# Side-chain replacements in a minibinder against L-threonylcarbamoyladenylate synthase

A surface that mixes charged side chains, exposed backbone and nonpolar patches poses a chemical problem: a binder must cover the greasy parts while compensating polar groups for the water they lose. Here that surface belonged to L-threonylcarbamoyladenylate synthase from the Patescibacteria group.

Target sequence: MKKNSSDPSASKTISLFKRNRIGVIPTDTIYGVAASAWSKKTVERAYKIMKRNPKKPFIILISSTRDLTLFSIKIDSTAKNILKKIWPGKVSVILPIKTKKFEYLHRGTKTLAFRVPKKKSLINLIKKTGPLISSSANPESIKSAETIAEAKKYFGNKVDFYTGGGKMKSLPSSLVEIKSGRVSIMREGSGKIPKKLLENNQ

Starting minibinder, 81 residues: MKYKYVVILERDAGIYELDLFVSKNGDPNLEQLLYINLKAKDDKEALKIEKELKELAAKFKEEGMDKEILKFLKKNYPETF

The predicted pose of the binder on its target:
């Protein structure tokens, strides 16, 4: 079979996520544990595998700002302008979400964090799979994996697949919250947060 | 050997996580040395701890900042660790 894609492993990765498999993948920052955001059962399994605090939501990787409508999130013109300045990029954004439909994702916090990643291949993957939950590739309170070998030591066969080949050393994404038109810095990671975004916090 | 440390606090919904990274000899590819769940009381305490640790890390030029952070937390903020 001939593929229009650049990599047979990309097509296999899409199929695995669509079948609700949990994988360790390279991102534009660090290795991450990822899975489809649409399967409650898979999301719960990811929490168990990672021994993650059940009240801490995953960051959701999306392919564009339009994907926010899939979560019933409406953003005003101010938030749209902020998002245009940082996405695609290495800045994750916490947004309000209150519906019980997505409680398995927001874990009762009534917020979710989103990011349109900078890496084009990752955006293209998400366009095919839909939104992906993501977190750094480590169990709670253990440093994140910089290599697939380290990730395999942590997770073994509990993670369904591993993709990537290189050592990845980076700060995680930056994290901001947008609430009532105000921007708060929640983590200063690898993504630059323009000072102009903070001017409206007066 | 020249060490430059980066301390990062993440705060989200009352959950606080502290990371320590290092650059050795100017390497822009930072290595993670420490990742801990910081059991701070609230944002105010977590941000205070972050500020103090950033100040400590900015002056520390030797190997072992991860051990120094753990010592600092055990001494000054024992309930957070």
């Amino acid at each position: 079979m001939k593929k229009n894609s650049s990599d047979p492993s990309a097509s296999k990765t899409i199929s695995l996520f669509k079948r609700n498999r949990i994988g360790v993948i390279p991102t534009d920052t660090i290795y991450g544990v990822a899975a489809s955001a649409w399967s409650k059962k898979t999301v719960e399994r990811a929490y168990k595998i990672m021994k993650r605090n059940p009240k801490k939501p995953f960051i959701i990787l999306i392919s564009s700002t339009r994907d926010l409508t899939l979560f019933s999130i409406k953003i005003d013109s101010t938030a749209k302008n902020i998002l245009k300045k940082i996405w695609p990029g290495k800045v994750s954004v916490i947004l309000p979400i209150k519906t019980k439909k997505f409680e398995y994702l927001h874990r009762g916090t009534k917020t979710l964090a989103f990011r349109v990643p900078k890496k084009k291949s990752l955006i293209n993957l998400i366009k095919k799979t839909g939104p992906l939950i993501s977190s750094s590739a480590n169990p709670e309170s253990i440093k994140s994996a910089e290599t697939i070998a380290e990730a395999k030591k942590y997770f073994g066969n509990k993670v369904d697949f591993y993709t990537g080949g290189g050592k990845m050393k980076s700060l995680p994404s930056s994290l901001v919250e947008i609430k009532s038109g105000r921007v708060s810095i929640m983590r200063e990671g690898s993504g630059k947060i323009p000072k102009k975004l903070l001017e409206n916090n007066q | 050997m020249k060490y430059k440390y980066v301390v990062i606090l993440e705060r989200d919904a009352g959950i606080y996580e502290l990371d320590l990274f290092v650059s050795k000899n100017g390497d822009p590819n930072l290595e993670q040395l420490l990742y801990i769940n910081l059991k701070a009381k609230d944002d105010k305490e977590a941000l205070k701890i972050e500020k103090e640790l950033k100040e400590l890390a900015a002056k520390f030029k030797e190997e072992g900042m991860d051990k120094e952070i753990l010592k600092f937390l055990k001494k000054n903020y024992p309930e957070t660790f």

All structures were modelled, and all binding outcomes were computed from them rather than measured. In each round, a script made replacements in the reference, meaning the best binder design so far.

## Round 1: Leu9 to Arg, Tyr35 to Lys

Replacing Leu9 with Arg and Tyr35 with Lys made predicted affinity fall sharply. On the binder's first strand, Leu9 had grazed target Met186 and Arg187; on its third, Tyr35 had rested against target Ser141 and Ile142. The variant could not be placed reliably, leaving the cause unresolved.

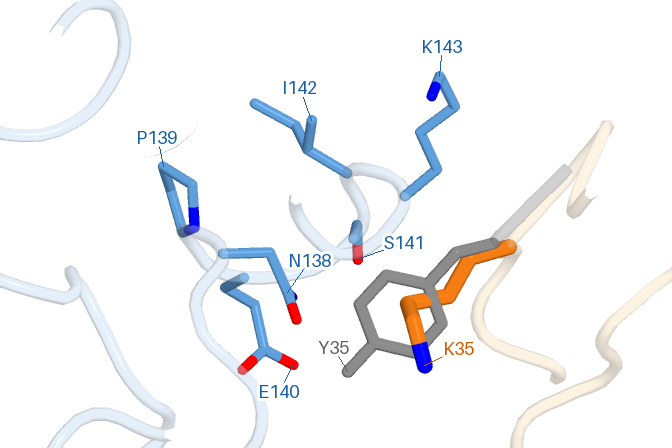
Tyr35 to Lys, with the old side chain gray, the new one orange and target residues Asn138 through Lys143 blue. Throughout, dashed lines are the polar contacts of just the one model drawn; the text follows the consensus of the predictions, so the two can differ.

## Round 2: Tyr35 to Asn

Tyr35 to Asn came out ahead in the prediction and became the reference. Asn gave up target Ile142 but stayed against Ser141 and hydrogen-bonded to its backbone. Binder Glu17 lost its packing against target Lys56 while keeping their salt bridge. An amide apparently suited the target loop's exposed backbone better than an aromatic ring.

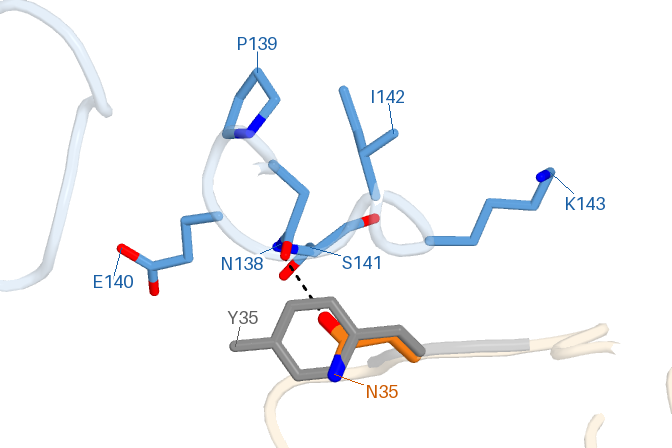
Tyr35 to Asn beside target Ser141 and Ile142.

## Round 3: Leu9 to Gln, Glu31 to Asp

Leu9 to Gln with Glu31 to Asp finished far behind in the prediction, without a dependable binding arrangement. Both original residues were peripheral, with Glu31 only brushing target Glu146 and Lys169. Leu9 may have supported the binder's own fold, though this pair could not establish that.

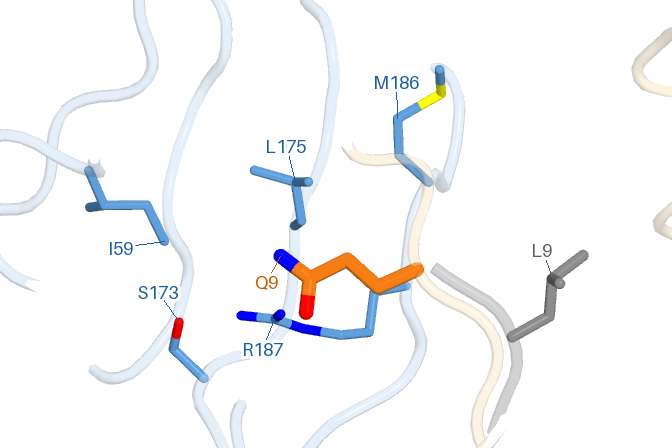
Leu9 to Gln, overlaid on the earlier design's pose, near target Met186 and Arg187.

## Round 4: Leu30 to Phe

Leu30 to Phe left predicted affinity essentially unchanged, so the reference kept Leu. Either side chain in this binder loop lay against target Leu171. Phe30 added a backbone-to-backbone hydrogen bond with target Ser170, and binder Asp27 gained a salt bridge to target Lys169, but binder Glu31 approached the like-charged target Glu146. These effects may have cancelled.

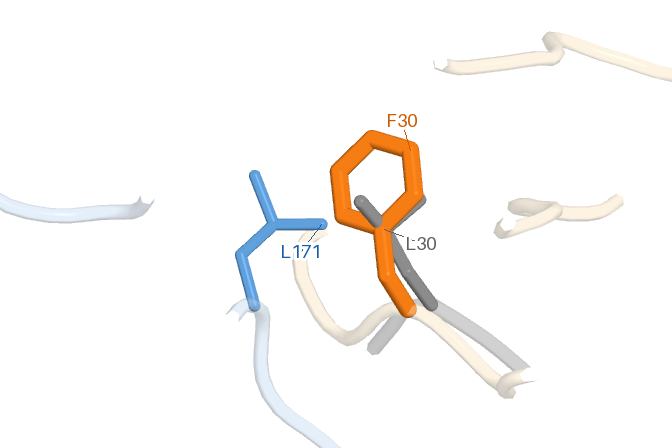
Leu30 to Phe beside target Leu171.

## Round 5: Asn35 to Asp

Predicted affinity fell when Asn35 became Asp. Contact with target Ser141 survived, but the hydrogen bond to its backbone disappeared. Asp resembles Asn in shape yet carries a charge and lacks the amide hydrogens, suggesting that this position benefited from a neutral donor.

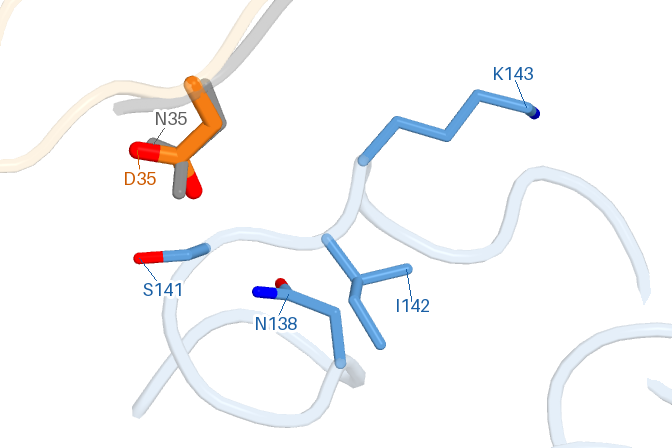
Asn35 to Asp near target Asn138 and Ser141.

## Round 6: Ala13 to Leu, Ile15 to Trp

Together, Ala13 to Leu and Ile15 to Trp came out far behind in the prediction. Binder loop position 13 still met target Thr109. On the second strand, Ile15 had nestled against target Lys55 and Lys56, whereas Trp merely skimmed Asn53. Binder Lys54 also lost its salt bridge to target Glu188. The added bulk probably disturbed the fit.

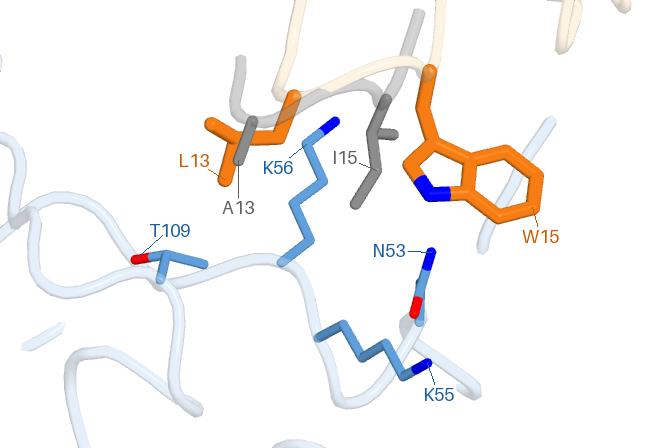
Ile15 to Trp and Ala13 to Leu with target Asn53, Lys55, Lys56 and Thr109.

## Round 7: Phe21 to Ile, Asn37 to Asp

Predicted affinity dropped steeply with Phe21 to Ile and Asn37 to Asp, and no trustworthy complex emerged. Phe21, on the second strand, had covered target Leu171 and Pro172, while Asn37 had lightly touched target Glu140 and Ser141. Reduced nonpolar coverage or repulsion from Glu140 could have contributed.

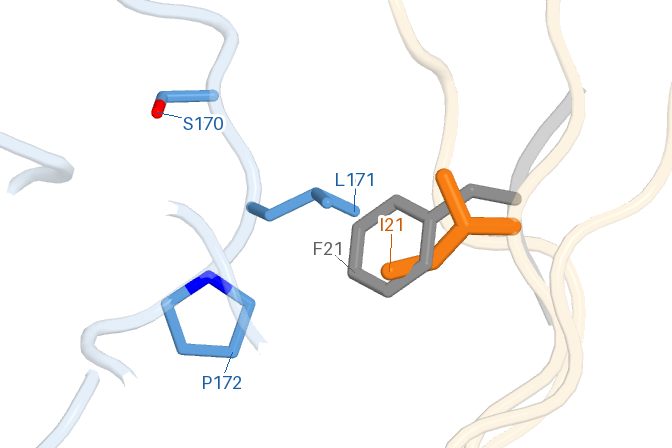
Phe21 to Ile beside target Ser170, Leu171 and Pro172.

## Round 8: Leu9 to Glu, Glu17 to Ser

Combining Leu9 to Glu with Glu17 to Ser put the design far behind in the prediction, its placement uncertain. The pair put a charge at a nonpolar position and removed Glu17's salt bridge to target Lys56. Either might have been costly.

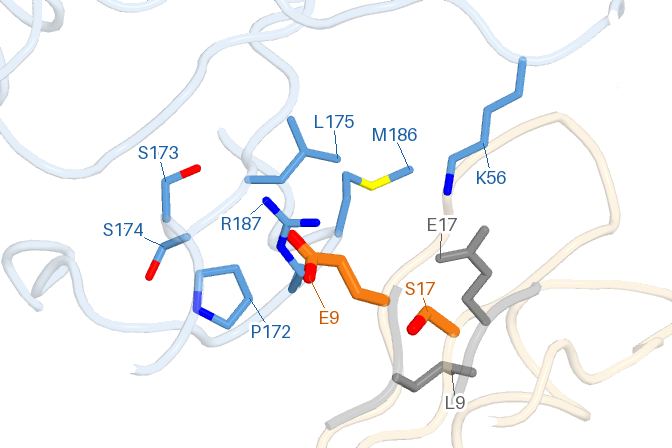
Leu9 to Glu and Glu17 to Ser, overlaid on the earlier design's pose, with target Lys56, Met186 and Arg187.

## Round 9: Ala13 to Leu, Glu17 to Leu

Ala13 to Leu plus Glu17 to Leu brought a large fall in predicted affinity and no credible binding geometry. Leucine could not reproduce Glu17's charge pairing with target Lys56, although extra bulk beside target Thr109 remained another possible cause.

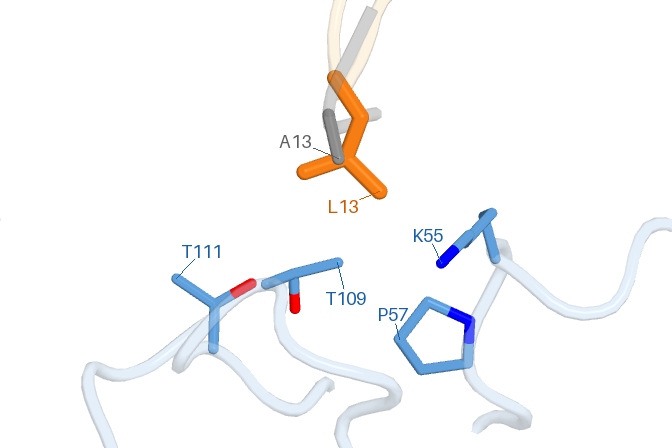
Ala13 to Leu near target Pro57, Thr109 and Thr111.

## Round 10: Asn35 to Val, Lys54 to Tyr

The variant carrying Asn35 to Val and Lys54 to Tyr came out behind in the prediction. Val touched target Ser141 and Lys143, but its side chain could not hydrogen-bond. On the binder's helix, Tyr54 found no lasting partner where Lys had paired with target Glu188. Both polar losses plausibly mattered.

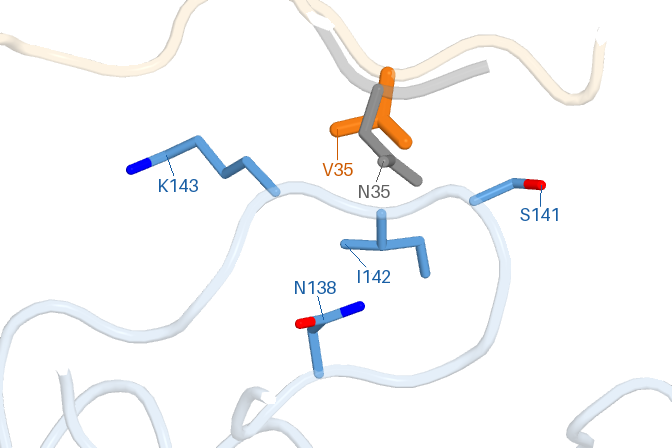
Asn35 to Val beside target Ser141 and Lys143.

## Round 11: Glu10 to Ile

Glu10 to Ile alone made predicted affinity fall sharply, and the binder's position became uncertain. From the first strand, Glu10 had formed salt bridges with target Lys56 and Arg187 while leaning on Leu175. A nonpolar side chain presumably could not stand in for an acid between those positive charges.

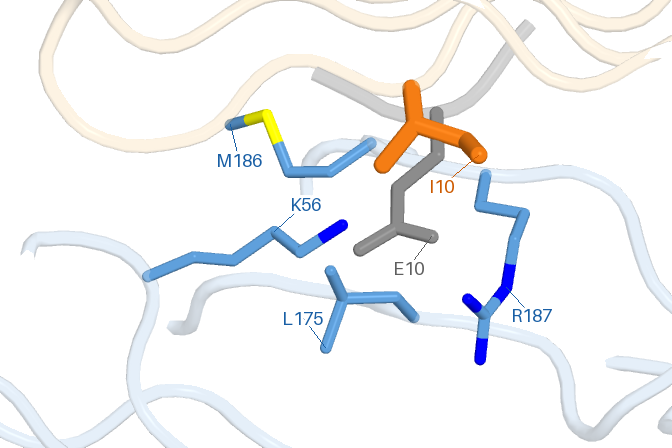
Glu10 to Ile among target Lys56, Leu175 and Arg187.

## Round 12: Asn37 to Lys

Asn37 to Lys ended up behind in the prediction. This third-strand position exchanged glancing contact with target Glu140 and Ser141 for a salt bridge to Glu140, so the contacts did not explain the result. In general, exposed charge pairs can gain little over interacting with water.

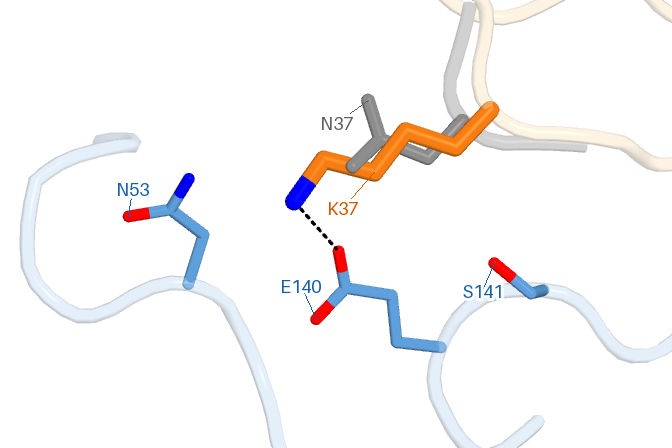
Asn37 to Lys with target Asn53, Glu140 and Ser141.

## Round 13: Gln32 to Asn, Asn35 to Gln

Predicted affinity rose with Gln32 to Asn and Asn35 to Gln, and both entered the reference. Asn32 preserved contact with target Lys143 and hydrogen bonds to Ser144, while its backbone gained a bond to Glu146. The longer Gln35 retained the bond to target Ser141's backbone and also hydrogen-bonded to Asn138. Binder Asp27 paired with target Lys169. The amide lengths seemed to fit this loop better, though neither replacement could be credited alone.

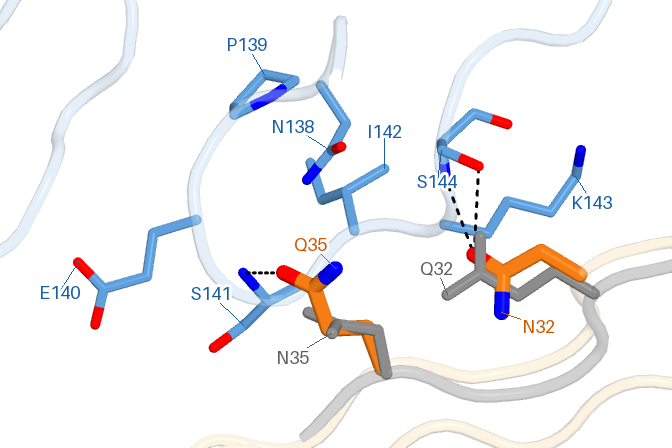
Gln32 to Asn and Asn35 to Gln along target Asn138 through Ser144.

## Round 14: Val6 to Thr

With Val6 changed to Thr, predicted affinity fell. This first-strand position lost its faint contact with target Leu171, and the bridge from binder Asp27 to target Lys169 disappeared. Swapping a methyl for a hydroxyl may have acted indirectly, by unsettling the binder's packing.

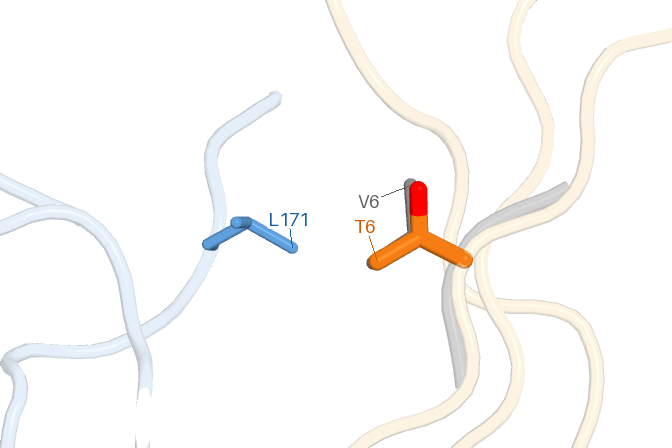
Val6 to Thr near target Leu171.

## Round 15: Arg11 to Met

Arg11 to Met came out behind in the prediction. Backbone pairing with target Met186 persisted, but Arg's packing against that residue and its hydrogen bond to Ile185's backbone were gone. This target strand appeared to favor a long side chain with a hydrogen-donating tip.

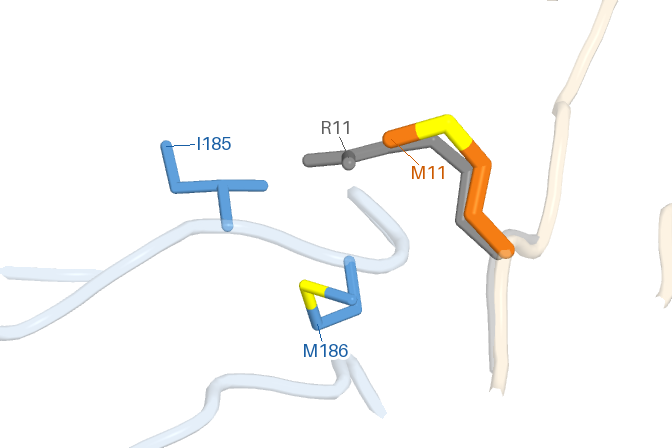
Arg11 to Met beside target Ile185 and Met186.

## Round 16: Asn37 to Lys, Lys54 to His

Pairing Asn37 to Lys with Lys54 to His left the design far behind in the prediction, with no reliable docking. Lys37 alone had cost less on an earlier reference, hinting that losing Lys54's salt bridge to target Glu188 added to the damage.

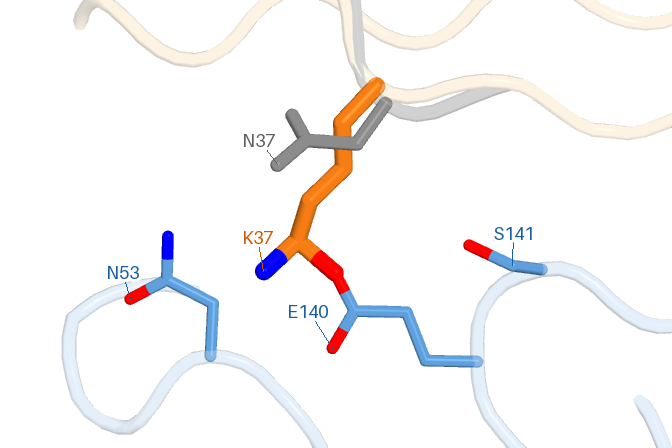
Asn37 to Lys near target Glu140 and Ser141.

## Round 17: Asp12 to Tyr

Asp12 to Tyr made predicted affinity rise greatly and was carried into the reference. On the first strand, Asp had scarcely reached target Pro57 and Ile94. Tyr settled against both, along with Ala113 and Leu175, and hydrogen-bonded to Thr111. Binder Ile15 also gained contact with target Asn53. A hydroxyl-tipped ring apparently matched this nonpolar patch and its polar neighbor far better than a short acid.

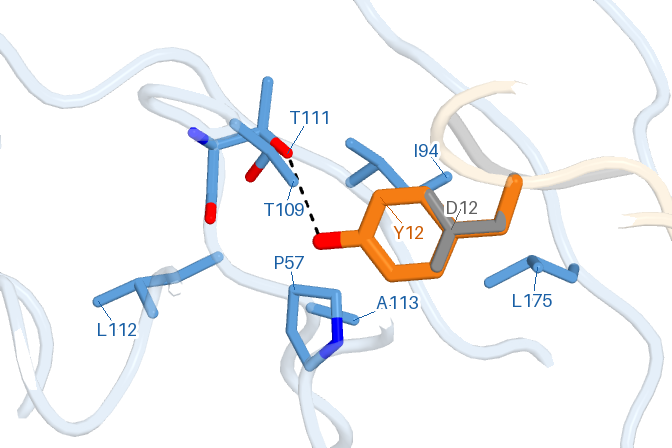
Asp12 to Tyr among target Pro57, Ile94, Thr111, Ala113 and Leu175.

## Round 18: Asn32 to Tyr

Predicted affinity fell on changing Asn32 to Tyr. The ring lay against target Lys143 and Ser144, but the hydrogen bonds to Ser144 and Glu146 vanished, as did the links from binder Asp27 and Leu30 to target Lys169 and Ser170, respectively. Separating binder Glu31 from target Glu146 apparently did not compensate.

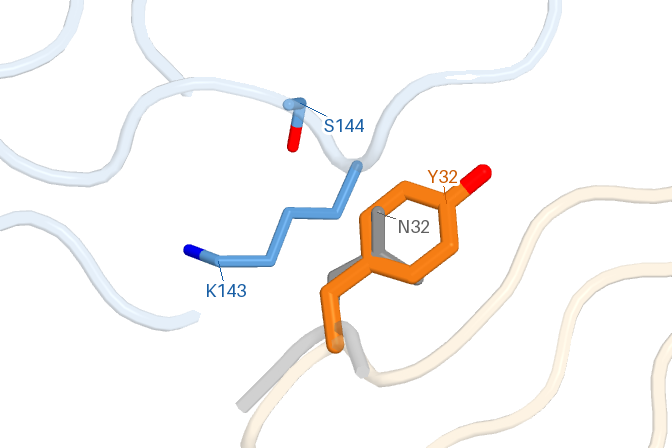
Asn32 to Tyr beside target Lys143 and Ser144.

## The resulting design and the target's preferences

The best design came from round 17 and finished far ahead of the start in the prediction, with a confidently modelled interface. It carried Asp12 to Tyr, Gln32 to Asn and Tyr35 to Gln.

Final sequence: MKYKYVVILERYAGIYELDLFVSKNGDPNLENLLQINLKAKDDKEALKIEKELKELAAKFKEEGMDKEILKFLKKNYPETF

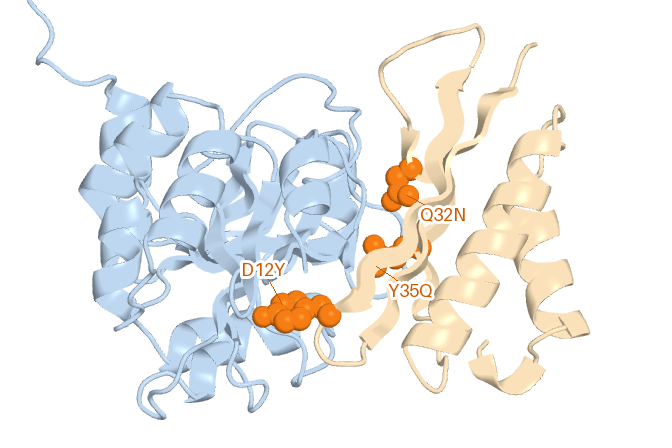
The final complex, with the target pale blue, the binder pale orange and side chains differing from the start as orange spheres.

On the binder's first strand, the predictions favored an acid at position 10 between target Lys56 and Arg187, Arg11 along target Ile185 and Met186, and Tyr12 on the target patch around Pro57 and Ile94. On the third strand, they favored neutral amides, Asn32 and Gln35, hydrogen-bonding to the target loop from Asn138 to Glu146.

Less directly, since these were only changed in pairs, they supported keeping binder Leu9, Ile15 and Phe21 as nonpolar residues, and Glu17 and Lys54 as charge partners for target Lys56 and Glu188. They disfavored removing the acid at binder position 10, or introducing Thr6, Met11, Asp35 or Lys37. Tyrosine was favored where it reached a largely unused nonpolar patch, and disfavored where it stood in place of a hydrogen-bonding amide.